# Designing an antibody Fv against At5g54760

Target, At5g54760: MSELDSQVPTAFDPFADANVEDSGAGTKEYVHIRVQQRNGRKSLTTVQGLKKEYSYTKILKDLKKEFCCNGTVVQDSELGQVIQLQGDQRKNVSTFLVQAGLVKKDNIKIHGF

Starting Fv, numbered sequentially along each chain: VH: QVQLQESGPGLVKPSETLSLTCTVSGFSVSSRNWHWVRQAPGKGLEWLGVILRVGMTHYNTPFTSRLTISVDTSKNQFSLKLSSVTAADTAVYYCARQNVDTIDHWGQGTLVTVSS VL: EIVLTQSPDFQSVTPKEKVTITCRASQSVGSDLHWYQQKPDQSPKLLIKHANILLSGIPSRFSGSGSGTDFTLTINSLEAEDAATYYCQQSDPILWTFGQGTKLEIK

Predicted structure:
Amino acid sequence: MSELDSQVPTAFDPFADANVEDSGAGTKEYVHIRVQQRNGRKSLTTVQGLKKEYSYTKILKDLKKEFCCNGTVVQDSELGQVIQLQGDQRKNVSTFLVQAGLVKKDNIKIHGF
Amino acid sequence: QVQLQESGPGLVKPSETLSLTCTVSGFSVSSRNWHWVRQAPGKGLEWLGVILRVGMTHYNTPFTSRLTISVDTSKNQFSLKLSSVTAADTAVYYCARQNVDTIDHWGQGTLVTVSS
Amino acid sequence: EIVLTQSPDFQSVTPKEKVTITCRASQSVGSDLHWYQQKPDQSPKLLIKHANILLSGIPSRFSGSGSGTDFTLTINSLEAEDAATYYCQQSDPILWTFGQGTKLEIK
Repeated sequence: MSELDSQVPTAFDPFADANVEDSGAGTKEYVHIRVQQRNGRKSLTTVQGLKKEYSYTKILKDLKKEFCCNGTVVQDSELGQVIQLQGDQRKNVSTFLVQAGLVKKDNIKIHGF
Repeated sequence: QVQLQESGPGLVKPSETLSLTCTVSGFSVSSRNWHWVRQAPGKGLEWLGVILRVGMTHYNTPFTSRLTISVDTSKNQFSLKLSSVTAADTAVYYCARQNVDTIDHWGQGTLVTVSS
Repeated sequence: EIVLTQSPDFQSVTPKEKVTITCRASQSVGSDLHWYQQKPDQSPKLLIKHANILLSGIPSRFSGSGSGTDFTLTINSLEAEDAATYYCQQSDPILWTFGQGTKLEIK
């Protein structure tokens, strides 16, 4: 996500309730899909909690190609590897992960829908 | 309409490599996960492995040292190679398309006999 | 590895009777248990996904139930065309497994 270019009003935080739920999600091994609105920039979609056995770079490559968007894998000290995609890709990523057989539908939490 | 067709030699000598190709029609091979499943004569279904659309593979434990599954997007095909075969590898081999977490399309199957 | 054990291995049945086939998983699979039918000399065909969801075009006499480790396929009024081998399959994203199969024959 080195190139993000948008002004997005941030009066609404679609993740407000989801942060409370995340405190319990570790025991169920959920994949969390969130949107961050950025002041003066386009939205950023994050994907957190994919299995450690997976190659995040291969998954990111396919996501970028499928959605024609920028993206990167970042390391978070608490969350591990997190995929970041330009734009609000929550629905697209959720559909892709399920259809690609990477995550069971019941194990995905989409925040802010 | 999606169609899957297995192809390859019907007879393979022991210790050699069994090689099969699945030709996919009516659908892009790059858009799904693809499986190989086999069935020895008179026996049940045995899952061999999968190649994921993202390029990763998972193989059933007994086959991890002998099995390779690969994709050729230019030919819209995916393939199986099983090395060091014995008579125990005689089976009907199916290629299959994954839909979410099931198989929604099977090839018709091809019998491969391992014999001298 | 999640082992699926079907029961019975074989059953000879009379048309119009109710048939019950079970599948037991060695560890919980939630609802991610699926049923296939394979008629002689044919490829398998998906009947039921996610324990109890009947695929389009499958006769309503087929039903599935269960969750966790214990699952059941039921054929409420057997037809002659239902003579086949039935397989359960679990869909762990890393490693799929099939049950050993249950063969149904018509008396």

Nothing here was measured; all structures and outcomes are computed predictions.

## Step 1: VH R53M

By your best estimate, does VH R53M strengthen, weaken or preserve binding?

It weakens binding, by this estimate. In CDR-H2, R53 forms salt bridges with the target's helical D62 and E66 and rests against its F96 and A100. Methionine is long and flexible but uncharged, and the variant has no dependable docked structure. This swap alone cannot tell us whether charge or shape is responsible. The starting design remains the current lead.

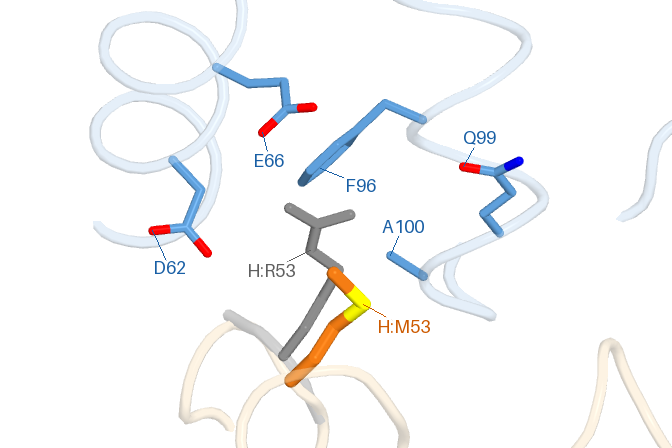
VH R53M, with the old side chain in gray, the new one in orange and target D62, E66, F96, Q99 and A100 in blue. Dashes in these pictures mark polar contacts in a single prediction; the text follows the consensus of the predictions, so the two can differ.

## Step 2: VH N33F

Is VH N33F worth synthesizing if the goal is tighter binding?

No, it is predicted to bind far worse. N33, in CDR-H1, hydrogen-bonds to the backbone of target A100. A phenyl ring cannot make that bond and needs more room. Either could explain the decline, though the new contacts are uncertain.

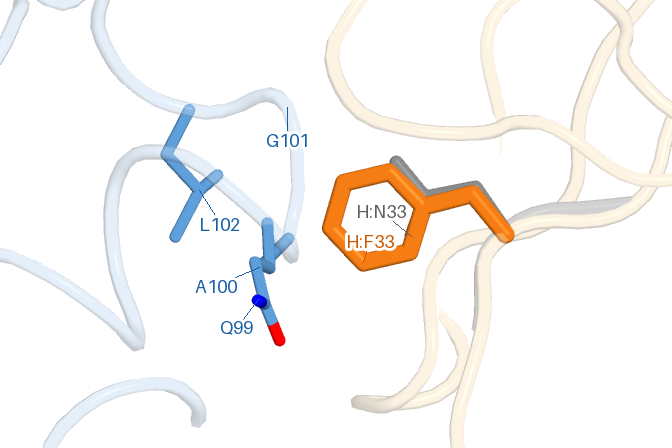
VH N33F beside target Q99, A100, G101 and L102.

## Step 3: VH R53F

With VH R53F, does the binder become less sticky toward the target?

Yes, much less sticky in the prediction. Phenylalanine cannot pair with target D62 and E66 as arginine does, and no clear binding arrangement emerges. A ring might seem suited to target F96 and A100, but its rigid bulk probably fits poorly there.

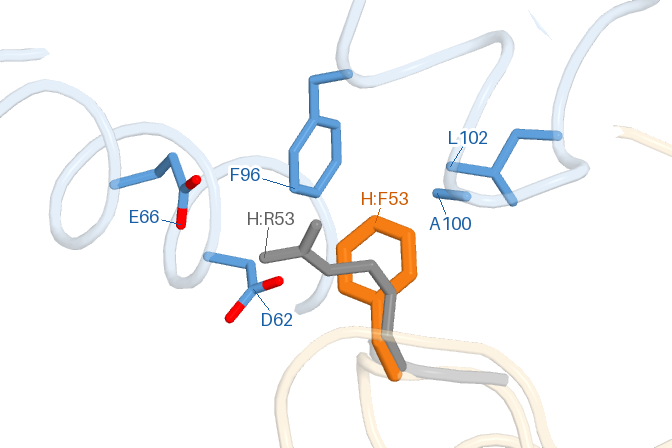
VH R53F with target D62, E66, F96, A100 and L102.

## Step 4: VH H58M

Might VH H58M be expected to bind the target more poorly?

Yes, poorer binding is expected. H58, in CDR-H2, only grazes Y54 in a target loop, and the methionine variant cannot be placed reliably. So faint a contact explains little, although a flat ring may suit the tyrosine better than a flexible chain does.

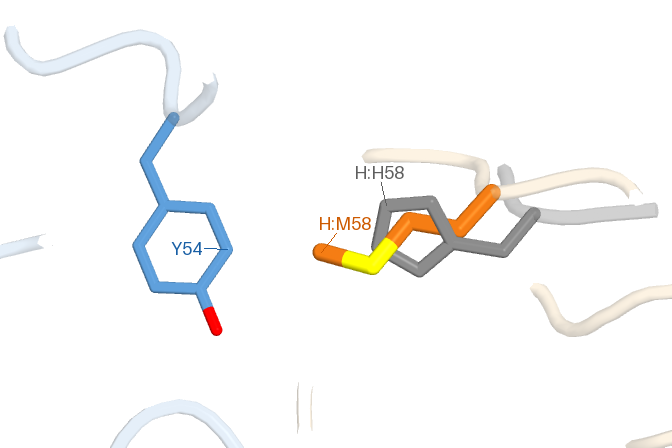
VH H58M next to target Y54.

## Step 5: VH N33I

If we introduce VH N33I, should we expect the binder to improve?

No, expect a steep decline. Isoleucine is close to asparagine in size but has no amide to bond with the backbone of target A100, and the docking becomes uncertain. This suggests that the polar group matters, beyond any limit on bulk.

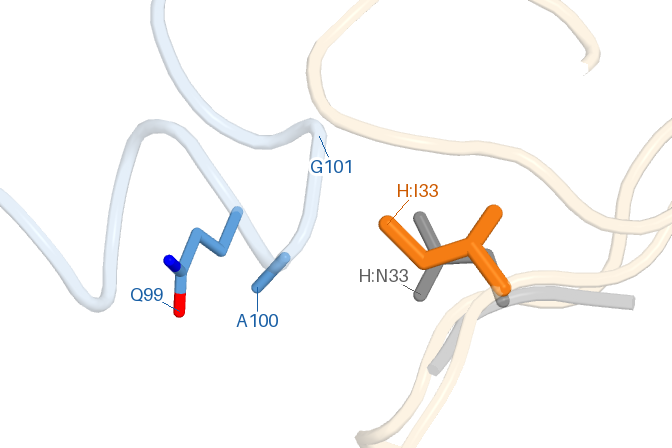
VH N33I near target Q99, A100 and G101.

## Step 6: VH M56L

Would you estimate that VH M56L strengthens, weakens or preserves binding?

It weakens binding greatly, by this estimate. M56, in CDR-H2, lies against target loop residues Y54 and S55 and helical I59. Leucine is also hydrophobic, yet gives no well-defined complex. Its shorter, branched chain may be unable to follow this surface as methionine does.

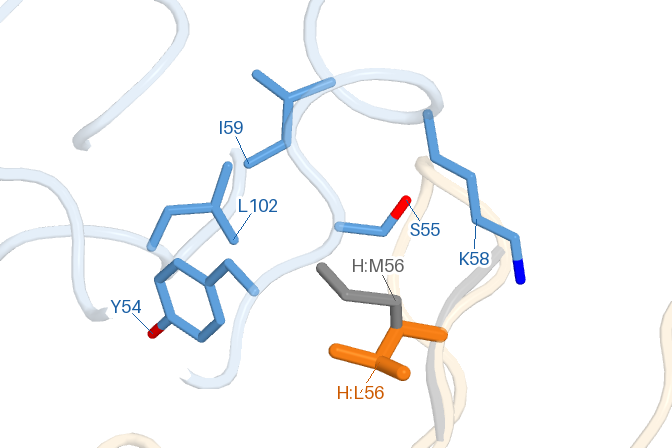
VH M56L with target Y54, S55, K58, I59 and L102.

## Step 7: VH V54W

For tighter binding, is VH V54W worth making?

No, its predicted binding is far worse. V54, in CDR-H2, nestles among target I59, D62, F96 and L102, a mostly hydrophobic patch. Tryptophan is probably too large for that space, though the variant's structure is too uncertain to show a clash.

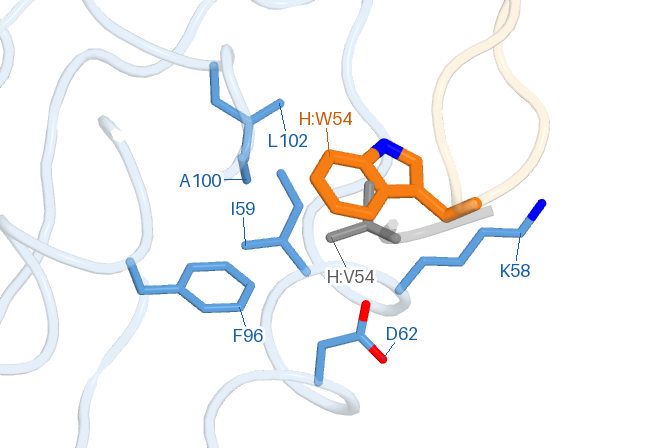
VH V54W among target K58, I59, D62, F96, A100 and L102.

## Step 8: VL S91D

Does VL S91D leave the binder less sticky toward the target?

No, it is predicted to become stickier. S91, in CDR-L3, hardly reaches K104 in a target loop. Aspartate forms a salt bridge with that lysine, along with a hydrogen bond involving the backbone. VL D32 already pairs with the same lysine, which appears to welcome another acidic partner. This variant becomes the current lead.

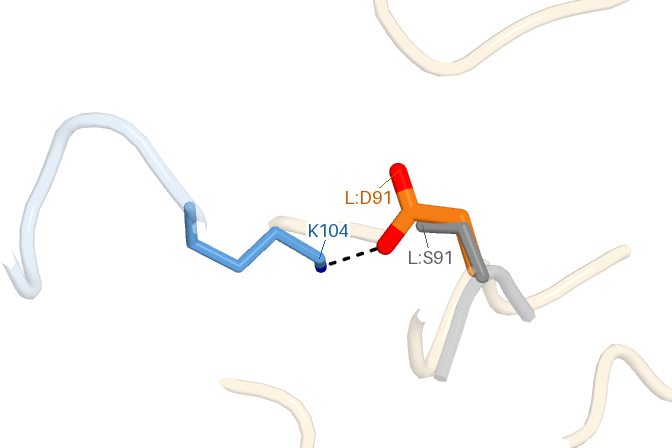
VL S91D beside target K104.

## Step 9: VH G55K

Should we anticipate poorer binding from VH G55K?

No, predicted binding is similar. G55, in CDR-H2, skims target K58, while the new lysine residue makes a backbone hydrogen bond with it. VH M56 also gains contact with target K58, and VL I94 with target E53. These additions bring no clear benefit, for reasons the contacts do not reveal, and the current lead keeps glycine.

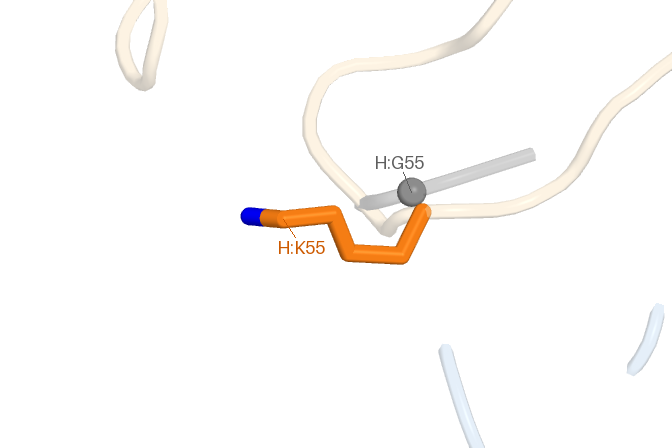
VH G55K, with no target residue near enough to be drawn.

## Step 10: VH V100D

Should introducing VH V100D improve the binder?

No, expect a large decline. V100, in CDR-H3, makes only glancing contact with helical target V98, and the aspartate variant finds no convincing placement. That contact hardly accounts for the effect. One possibility is the cost of putting an unpaired charge beside a nonpolar surface.

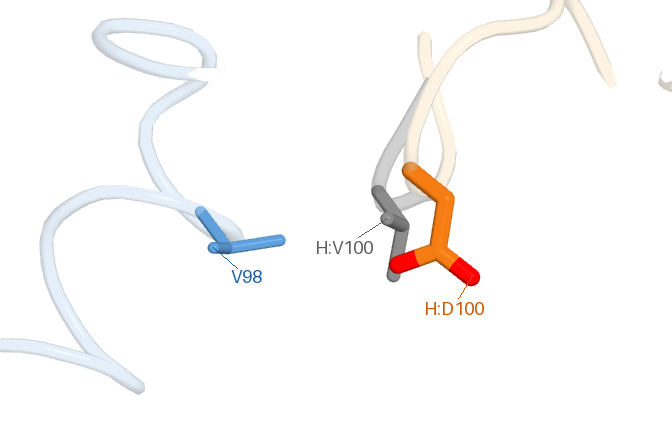
VH V100D next to target V98.

## Step 11: VH V54Y

What is your estimate for VH V54Y: stronger, weaker or unchanged binding?

Much weaker, by this estimate. In the current lead, VH V54 sits against target D62, F96 and A100's neighbor in the same patch, L102. Tyrosine, like tryptophan, leaves the complex poorly defined, which supports the inference that a large ring does not fit here.

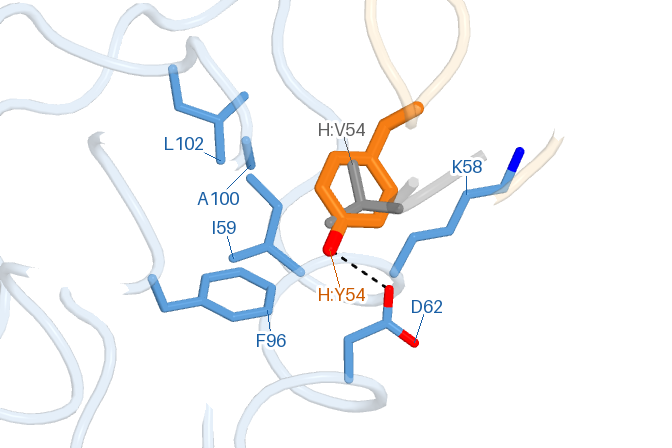
VH V54Y among target K58, I59, D62, F96, A100 and L102.

## Step 12: VL I94E

Is VL I94E worth synthesizing in pursuit of tighter binding?

No, it is expected to bind far worse. I94, in CDR-L3, leans on target loop residue K51. Glutamate could in principle pair with that lysine, but no trustworthy bound structure results. Losing hydrophobic contact with the lysine's carbon chain may hurt, as may repulsion from nearby target E53.

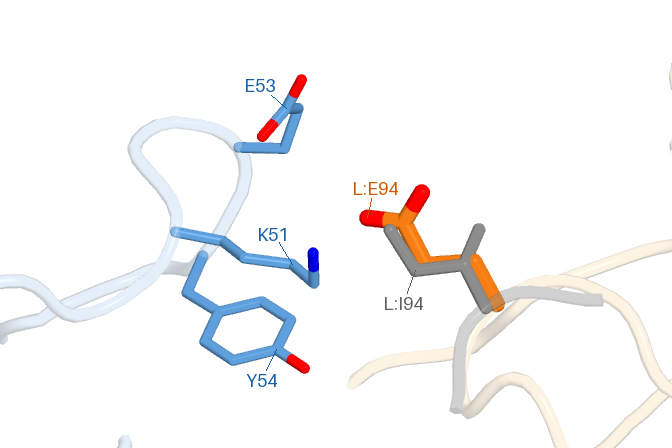
VL I94E with target K51, E53 and Y54.

## Step 13: VH R53V

With VH R53V, does the binder lose stickiness toward the target?

No, it is predicted to be about equally sticky. In the current lead, VH R53 pairs with target E66 and touches target F96 and A100. Valine keeps only the A100 contact, while VL I94 gains one with target E53. The salt bridge thus seems dispensable, at least with VL D91 present. Compact valine may fit where methionine and phenylalanine do not, although those swaps were made in the starting design. The current lead keeps arginine.

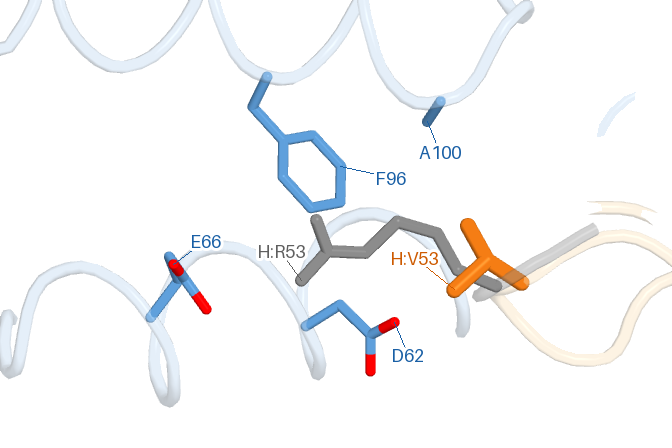
VH R53V with target D62, E66, F96 and A100.

## Step 14: VH N33Y

Might VH N33Y bind the target more poorly?

Yes, far poorer binding is expected. Tyrosine can form hydrogen bonds, but its hydroxyl probably sits too far out to replace asparagine's bond to the backbone of target A100. As with phenylalanine and isoleucine, the binding geometry is unresolved. The position appears to need a short, polar side chain.

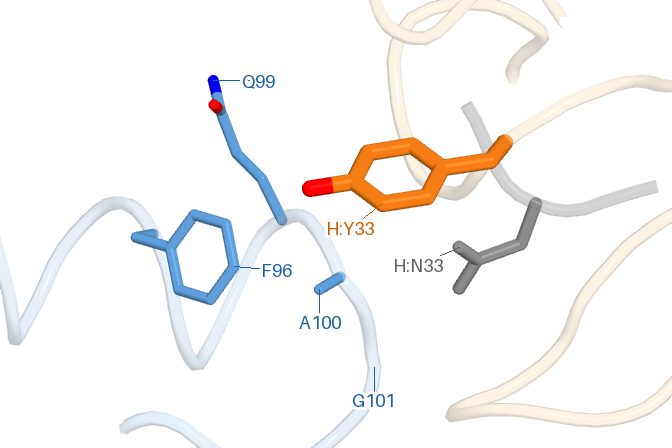
VH N33Y near target F96, Q99, A100 and G101.

## Step 15: VL I94L

If we make the VL I94L swap, should we expect an improvement?

Yes, improvement is expected. Isoleucine contacts target K51, whereas leucine spans target K51 and E53. Branching one carbon farther from the backbone may fit this loop better, apparently outweighing the loss of contact between VH V54 and target L102. VL I94L joins VL S91D in the current lead.

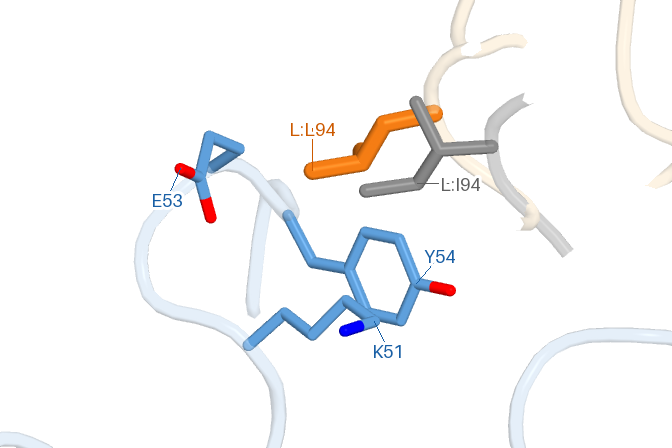
VL I94L beside target K51, E53 and Y54.

## Step 16: VH H58F

By your estimate, does VH H58F strengthen, weaken or preserve binding?

It strengthens binding greatly, by this estimate. In the current lead, the histidine already rests against target Y54. Phenylalanine keeps that partner, and VH G55 gains a backbone hydrogen bond to target K58. A larger, less polar ring plausibly meets the tyrosine better and steadies CDR-H2. A preference for a ring would also fit the earlier decline with methionine. The swap is carried forward.

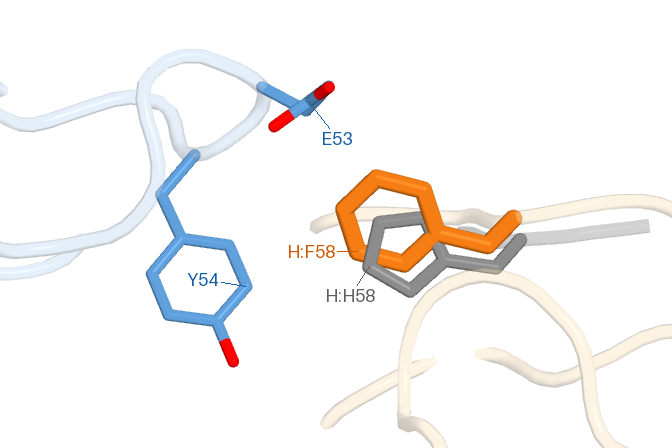
VH H58F with target E53 and Y54.

## Step 17: VL L94N

Would VL L94N be worth making to tighten binding?

No, it is predicted to bind far worse. Leucine lies against target K51 and E53, while asparagine merely brushes those residues and target Y54. The bond from VH G55 to target K58 disappears, as does the contact of VL P93 with target K51. Since leucine and asparagine are similar in shape, hydrophobic character seems to be what counts. Leucine stays.

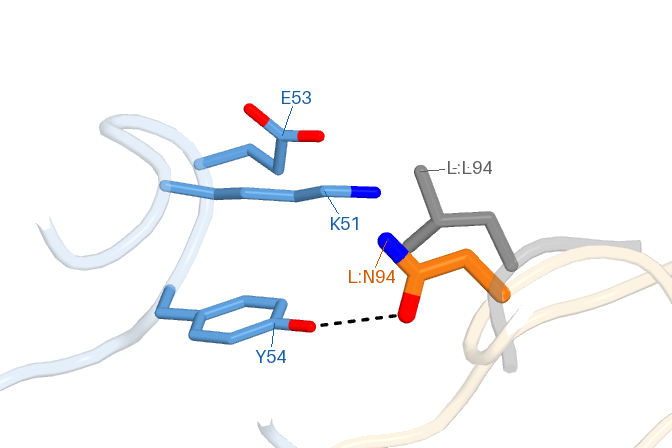
VL L94N near target K51, E53 and Y54.

## Step 18: VH V54G

Does VH V54G make the binder less sticky toward the target?

Yes, less sticky as modelled. Valine presses against target D62 and F96, whereas glycine scarcely meets target K58 and D62. VH R53 gains a salt bridge to target D62 and VH M56 a contact with target K58, but VH G55 loses its hydrogen bond. Removing the side chain probably leaves a gap and loosens the loop, so valine stays.

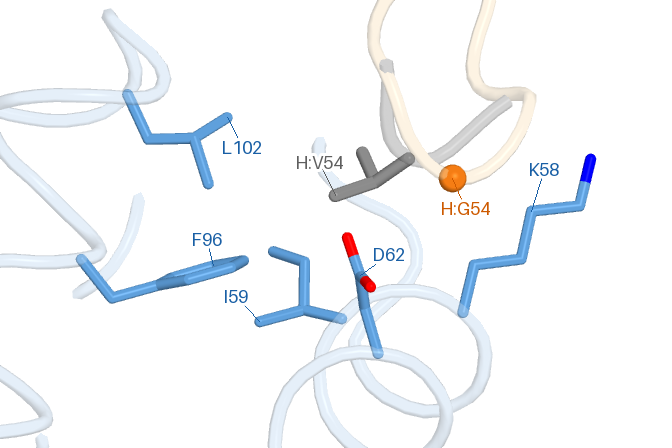
VH V54G among target K58, I59, D62, F96 and L102.

## The resulting design

The best design overall is VH H58F/VL S91D/VL I94L, predicted to bind far better than the start and with a confidently modelled interface.

Its sequence: VH: QVQLQESGPGLVKPSETLSLTCTVSGFSVSSRNWHWVRQAPGKGLEWLGVILRVGMTFYNTPFTSRLTISVDTSKNQFSLKLSSVTAADTAVYYCARQNVDTIDHWGQGTLVTVSS VL: EIVLTQSPDFQSVTPKEKVTITCRASQSVGSDLHWYQQKPDQSPKLLIKHANILLSGIPSRFSGSGSGTDFTLTINSLEAEDAATYYCQQDDPLLWTFGQGTKLEIK

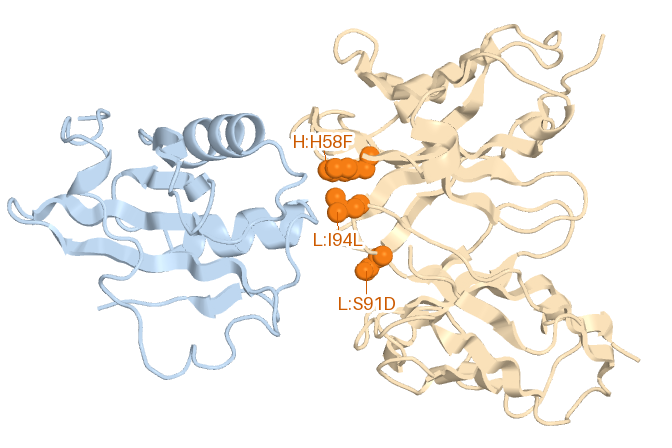
The whole final complex, with the target in pale blue, the binder in pale orange and the side chains that differ from the start as orange spheres.

## What this target wants from a binder

The predictions favor acidic side chains around target K104, where VL D32, VL D91 and VH D101 all form salt bridges in the final complex. Along the target loop from K51 to S55, they favor hydrophobic residues of particular shapes: leucine at VL 94, phenylalanine at VH 58 and unbranched methionine at VH 56.

Against the target's helices, they favor asparagine at VH 33 for its bond to the A100 backbone, and compact valine at VH 54 beside target F96. VH 53 accepts arginine or valine, both touching target A100, and appears not to require a salt bridge.

The swaps to avoid, by these predictions, are aromatic rings at VH 33, 53 and 54, isoleucine at VH 33, methionine at VH 53 or 58, glycine at VH 54, leucine at VH 56, aspartate at VH 100, and polar or acidic side chains at VL 94.